Interviewer: The target is the ethyl tert-butyl ether degradation protein EthD, from an unclassified Novosphingobium: MLKLAILVRRNPALTRQQFREYLSTHHAALVRACPASSVYVRRYVQSFVQPDEHQSHDGSAVRYDALVELWFDDLQQMQAFYTDPDYVANVKPDEPNFADIANCSFMITEENRVV

The starting nanobody, numbered sequentially like the target, is: QVQLQESGGGLVQAGGSLRLSCAASGNTFGIYNMGWYRQAPGKERELVASITRDGSTGYADSVKGRFTISRDNAKNTVYLQMNSLKPEDTAVYYCAATDTRYVGGSYYPDIVDVYWGQGTQVTVSS

Folding the sequences together gives this model.
Amino acid sequence: MLKLAILVRRNPALTRQQFREYLSTHHAALVRACPASSVYVRRYVQSFVQPDEHQSHDGSAVRYDALVELWFDDLQQMQAFYTDPDYVANVKPDEPNFADIANCSFMITEENRVV
Amino acid sequence: QVQLQESGGGLVQAGGSLRLSCAASGNTFGIYNMGWYRQAPGKERELVASITRDGSTGYADSVKGRFTISRDNAKNTVYLQMNSLKPEDTAVYYCAATDTRYVGGSYYPDIVDVYWGQGTQVTVSS
Repeated sequence: MLKLAILVRRNPALTRQQFREYLSTHHAALVRACPASSVYVRRYVQSFVQPDEHQSHDGSAVRYDALVELWFDDLQQMQAFYTDPDYVANVKPDEPNFADIANCSFMITEENRVV
Repeated sequence: QVQLQESGGGLVQAGGSLRLSCAASGNTFGIYNMGWYRQAPGKERELVASITRDGSTGYADSVKGRFTISRDNAKNTVYLQMNSLKPEDTAVYYCAATDTRYVGGSYYPDIVDVYWGQGTQVTVSS
């Protein structure tokens, strides 16, 4: 099992509320409608920074507006999802509408469950 | 460049089986991820089954346990074994070959080349 973790910086044209609404409704609907999602994606979770939690423990600004996590069986399945023709045509083009892609961080991770 | 030709479609009764074949022209078959897609009348095209160049497979929930994708790189062919067929499996089935290019280390592709076959009709009667 492989997890892709995406630290998402919002498109600066959106407020944080507009970003949350767009990603959780419109973009989420595009992902659900993409047939490749059920073939490749085992779990999809969007986590949004709470309204009053935009400052870190050390006083610095929180850099990202959401954590998006996707689980795949392996790297080949993840790559196949992101290259699927329907994903590329219908889902990928929507990403700039909510995200500042150049300032997002993408991490391919392995989970270690501690509890 | 690759050209794809499907075969093996036809009319079958519910509970029956069919095997689709997709023959690829060209000597680079082994570099493509292969997939079977289907489109029923009035519905959007959907991915049914996929097999990566390294042999990893994926299936739509609607066909899992009933359909099996396989590839034979020596014959430049991908197969879809369809068992326990249902009337809702009625569709035109398309084979697709996908080639990708990646920029940087993100595994996030910038360019995706896709090649489609002409399709083969599968009709499952009740």

Designer: All structures and outcomes here are model predictions, so experiments might show different binding effects.

Interviewer: What happens with binder threonine 100 to leucine, tyrosine 107 to valine and aspartate 110 to tryptophan?

Designer: Predicted binding is greatly reduced. In CDR3, Thr100 rests against target Thr83, and Tyr107 against target Ile108. Valine may be too short to replace that ring, but the variant has no reliable pose to inspect.

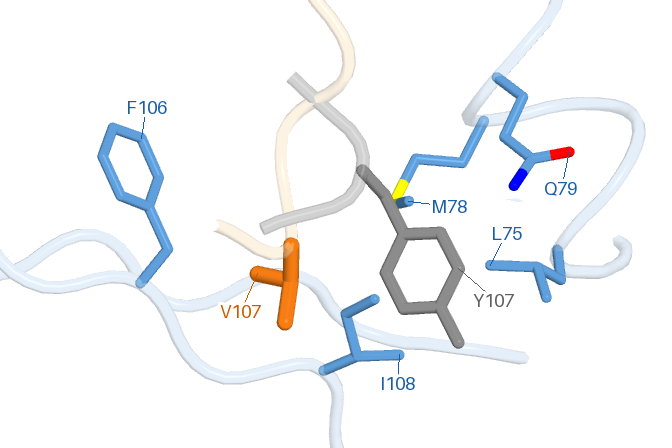
Tyrosine 107 to valine near target Phe106 and Ile108, with the old side chain gray, the new orange and target residues blue. Dashes in these pictures mark polar contacts in a single prediction; the text counts only contacts that most of the models share.

Interviewer: And serine 50 to arginine, tyrosine 59 to aspartate and threonine 100 to isoleucine?

Designer: This variant badly underperforms the starting design in silico and cannot be placed confidently. Ser50 in CDR2 hydrogen-bonds to target Tyr40, where a long arginine may not fit, though any of the mutations could be responsible.

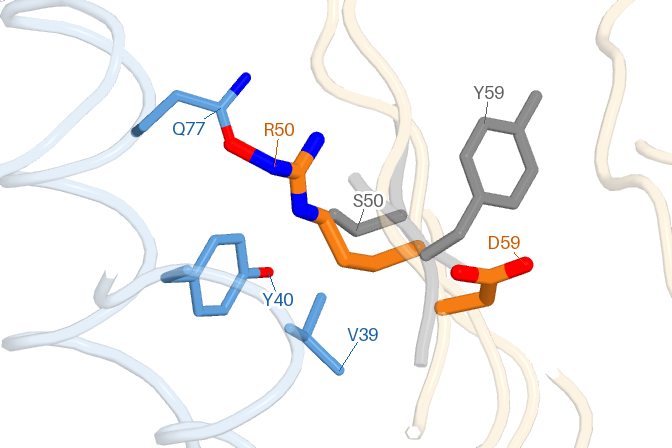
Serine 50 to arginine and tyrosine 59 to aspartate, near target Val39, Tyr40 and Gln77.

Interviewer: Serine 56 to arginine, glycine 58 to asparagine and valine 114 to arginine?

Designer: Far inferior by the score, with no dependable pose. Binder Ser56 hydrogen-bonds to target Asp74 and Gln77, while binder Val114 meets target Pro85. Bulky, charged replacements plausibly suit neither spot.

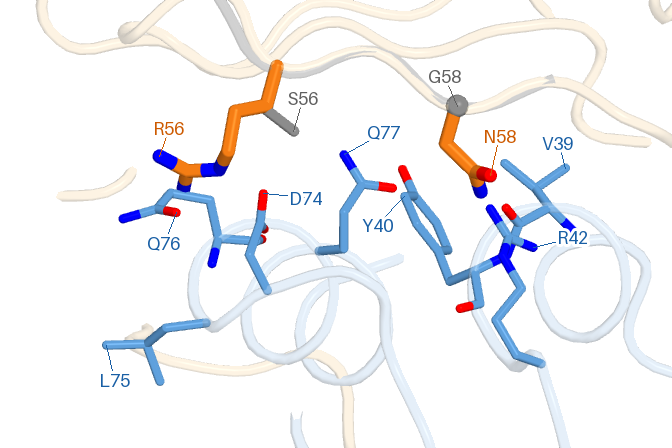
Serine 56 to arginine and glycine 58 to asparagine, near target Val39, Asp74 and Gln77.

Interviewer: What about alanine 96 to histidine, glycine 105 to arginine and serine 106 to asparagine?

Designer: Predicted binding is improved, making this the incumbent. None of the replaced CDR3 residues holds a steady contact. Now His96 reaches target Pro85, Asn106 grazes target Gln79, and Arg105 has no lasting partner. Histidine lying against proline could explain the gain, but the mutations arrive together.

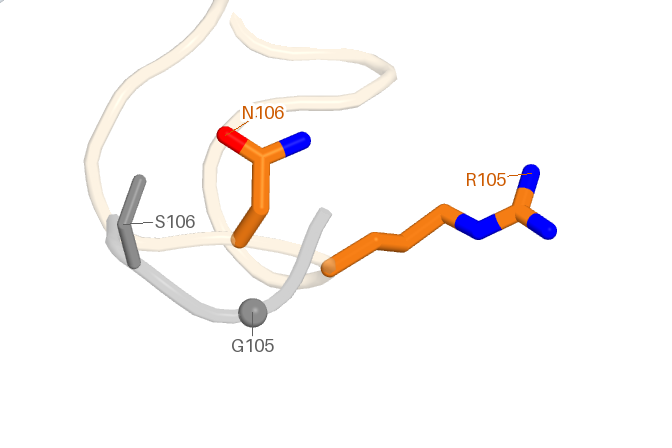
Glycine 105 to arginine and serine 106 to asparagine, with no target residue close enough to draw.

Interviewer: Tyrosine 102 to serine, tyrosine 108 to glutamate and valine 114 to isoleucine?

Designer: A much poorer predicted binder than the incumbent. Binder Tyr108 lies against target Ile101 and Phe106. Glutamate instead contacts target Tyr82 and Tyr87 and forms a salt bridge with Lys92, but sits near the target's negative Glu95. Repulsion and lost aromatic packing may outweigh the gains. Binder position 102 stays unengaged, and 114 keeps its partners.

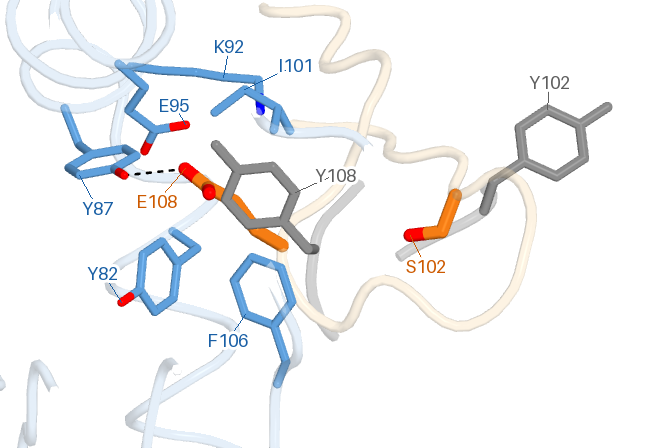
Tyrosine 108 to glutamate and tyrosine 102 to serine, with target Lys92, Glu95 and Phe106.

Interviewer: Serine 50 to tyrosine, aspartate 54 to glutamate and glycine 58 to asparagine?

Designer: Predicted binding is sharply reduced, and placement is uncertain. Binder Ser50 and Gly58 both lie by target Tyr40, so larger side chains may crowd it.

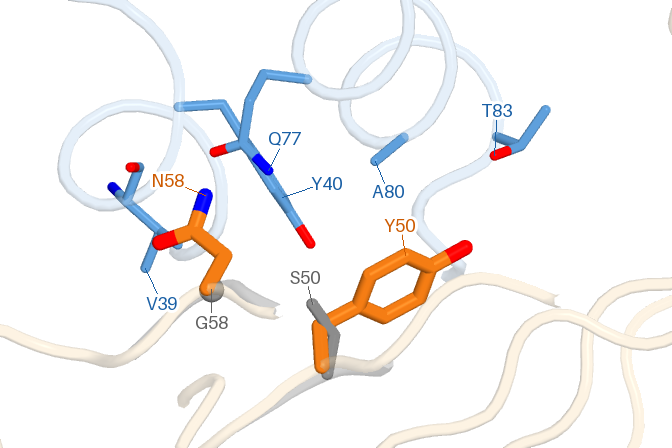
Serine 50 to tyrosine and glycine 58 to asparagine, near target Val39 and Tyr40.

Interviewer: And aspartate 54 to threonine alone?

Designer: It underperforms in silico. Either residue only brushes target Gln76, and the contacts do not explain the drop.

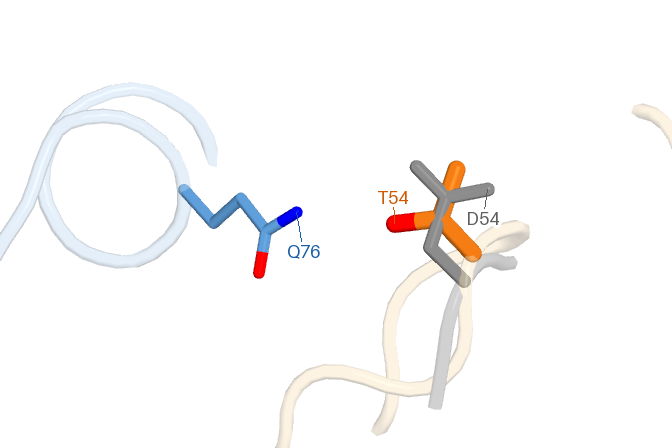
Aspartate 54 to threonine beside target Gln76.

Interviewer: Serine 50 to isoleucine, aspartate 54 to glutamine and threonine 57 to alanine?

Designer: By the score it is far inferior, and no convincing pose emerges. Isoleucine lacks the hydroxyl for bonding to target Tyr40. Binder Thr57 bonds to target Gln77 through its backbone, which alanine could in principle still do.

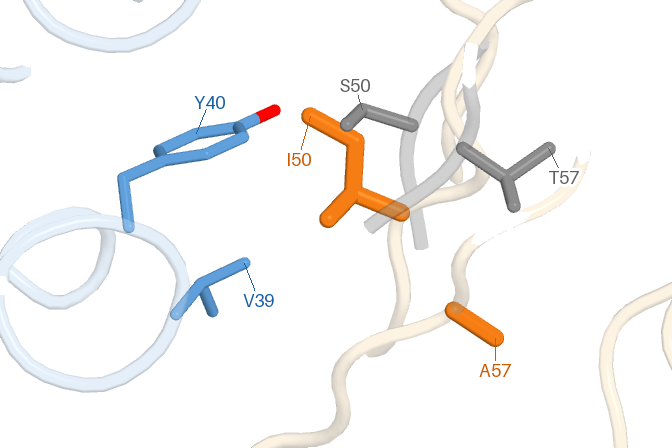
Serine 50 to isoleucine and threonine 57 to alanine, with target Val39 and Tyr40.

Interviewer: How about aspartate 54 to tyrosine, tyrosine 59 to glycine and valine 112 to glycine?

Designer: That gives a much poorer predicted binder, with no trustworthy pose. Binder Val112 covers target Thr83 and Val88. Glycine removes that side chain and may also loosen the backbone.

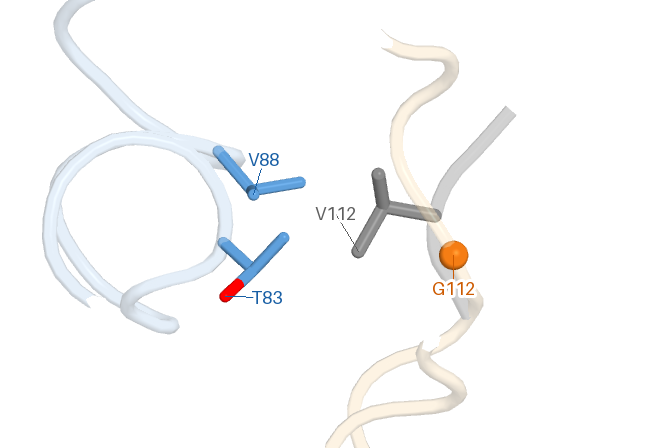
Valine 112 to glycine near target Thr83 and Val88.

Interviewer: Threonine 52 to serine, threonine 57 to glycine and proline 109 to leucine?

Designer: Predicted binding is reduced. Binder positions 57 and 109 keep their backbone hydrogen bonds, and leucine adds contact with target Phe106. However, binder Ser56 loses its bond to target Gln77 and position 52 loses its faint contacts, perhaps costing more than leucine adds.

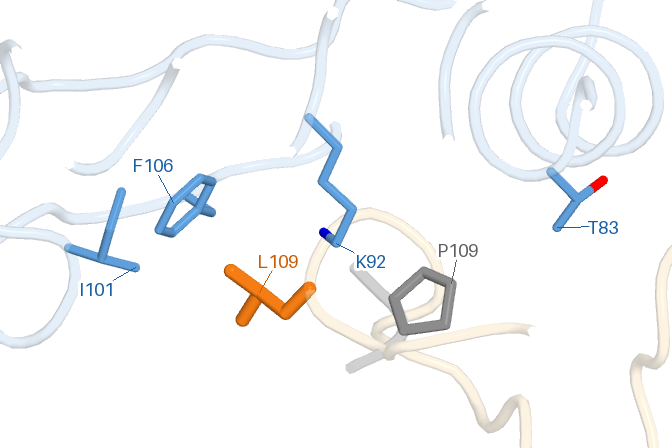
Proline 109 to leucine near target Lys92 and Phe106.

Interviewer: And phenylalanine 29 to serine?

Designer: It outperforms the incumbent in silico and replaces it. Neither residue steadily touches the target, but nearby binder Tyr32 gains a hydrogen bond to target Gln79 and packing against Gln79 and Thr83. The benefit may be indirect, through CDR1 settling differently.

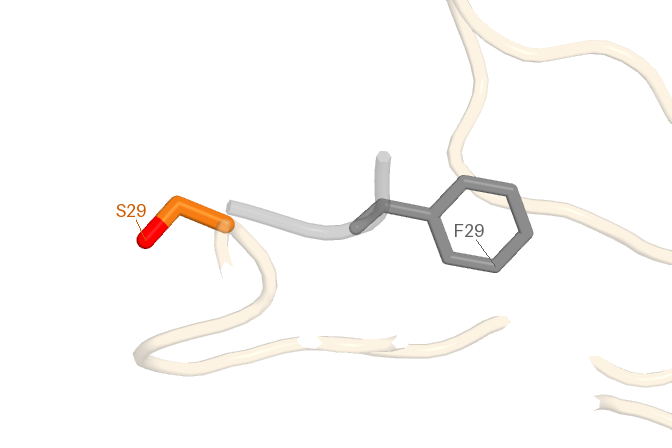
Phenylalanine 29 to serine, with no target residue close enough to draw.

Interviewer: Histidine 96 to aspartate?

Designer: Predicted binding is greatly reduced, leaving no reliable pose. The ring against target Pro85 is gone, and the target's flanking Asp84 and Asp86 might repel the new charge. Alanine here still allows a pose, suggesting aspartate does more than remove a contact.

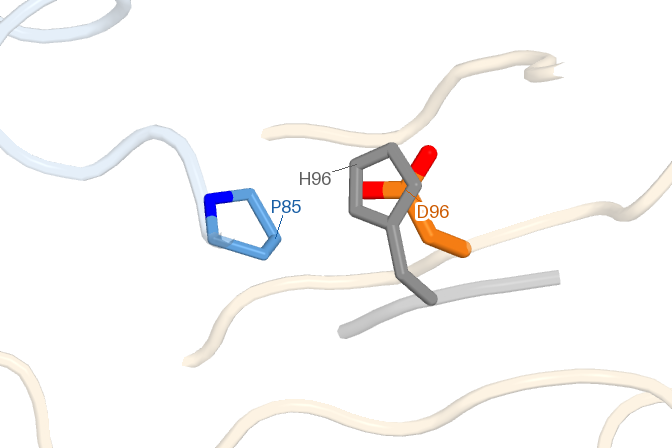
Histidine 96 to aspartate beside target Pro85.

Interviewer: Serine 56 to aspartate?

Designer: This variant is inferior by the score. It keeps contact with target Gln76 but loses the hydrogen bond to target Gln77, which probably suits a small hydroxyl better.

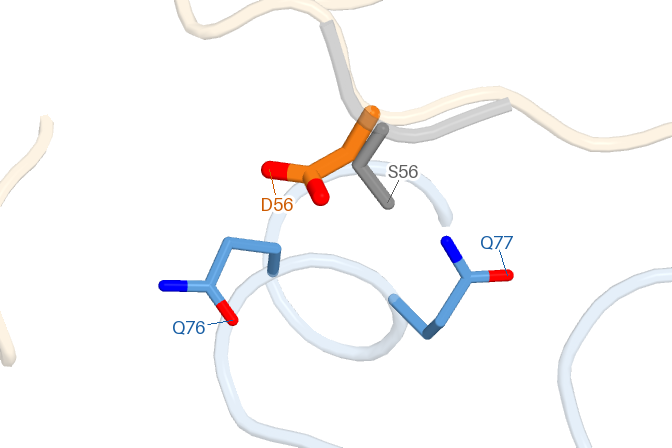
Serine 56 to aspartate near target Gln76 and Gln77.

Interviewer: Serine 50 to isoleucine, aspartate 54 to leucine and proline 109 to tyrosine?

Designer: It underperforms heavily in silico, and its position is unresolved. The hydroxyl facing target Tyr40 disappears again, and replacing the rigid proline might disturb its backbone bond to target Lys92.

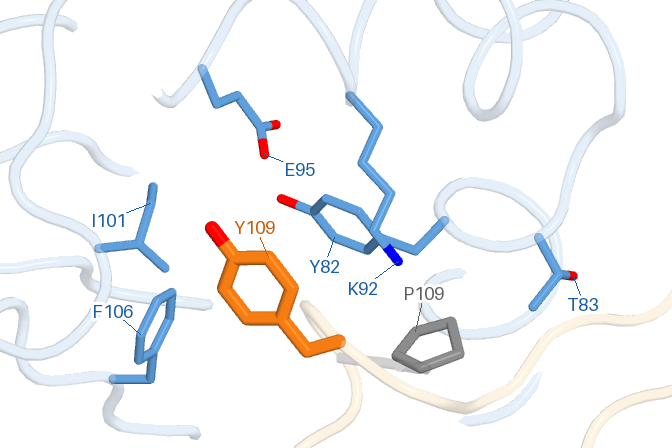
Proline 109 to tyrosine near target Tyr82, Lys92 and Phe106.

Interviewer: Serine 50 to alanine, glycine 58 to glutamate and threonine 98 to isoleucine?

Designer: A far poorer predicted binder, without a credible pose. The mutations remove the hydroxyls at two hydrogen-bonding sites, facing target Tyr40 and the backbone of target Thr83. Alanine is small, so bulk at binder position 50 cannot explain every loss.

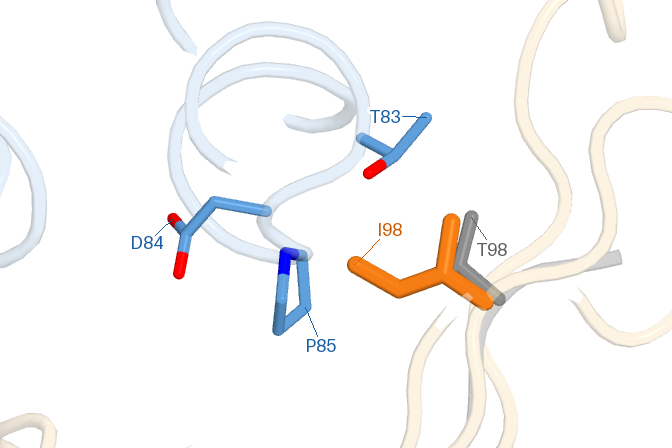
Threonine 98 to isoleucine near target Thr83, Asp84 and Pro85.

Interviewer: Which design is best overall?

Designer: The incumbent, combining phenylalanine 29 to serine, alanine 96 to histidine, glycine 105 to arginine and serine 106 to asparagine. It is a far better predicted binder than the start, with a confidently modelled interface: QVQLQESGGGLVQAGGSLRLSCAASGNTSGIYNMGWYRQAPGKERELVASITRDGSTGYADSVKGRFTISRDNAKNTVYLQMNSLKPEDTAVYYCHATDTRYVGRNYYPDIVDVYWGQGTQVTVSS

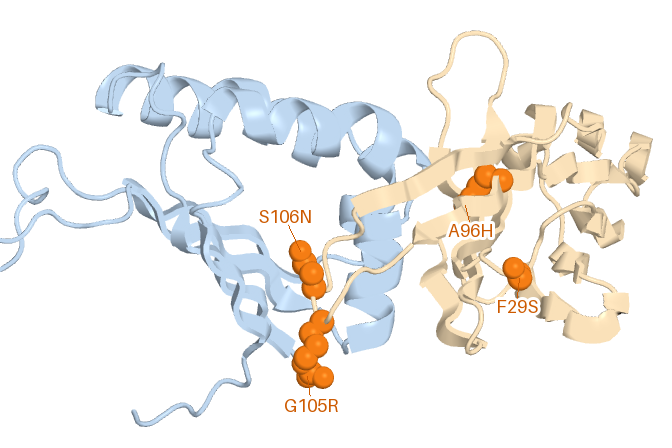
The whole final complex, with the target pale blue, the binder pale orange and side chains that differ from the start as orange spheres.

Interviewer: What does this target want from a binder?

Designer: The predictions favor rings and nonpolar side chains around target Pro85 and Val88, supplied by binder Tyr37, His96, Val112, Val114 and Trp116. They also favor aromatic residues in CDR3: Tyr107 covers target Leu4, Met78, Phe106 and Ile108, while binder Tyr108 hydrogen-bonds to target Lys92 and Glu95. Small hydroxyl residues suit binder positions 50, 56 and 98, facing target Tyr40, Gln77 and Thr83. Serine at 29 appears to help the binder's Tyr32 engage.

They disfavor aspartate at binder positions 56 and 96, and threonine at 54. Every variant replacing binder Ser50 or Gly58 also fares far worse, though always with other mutations present.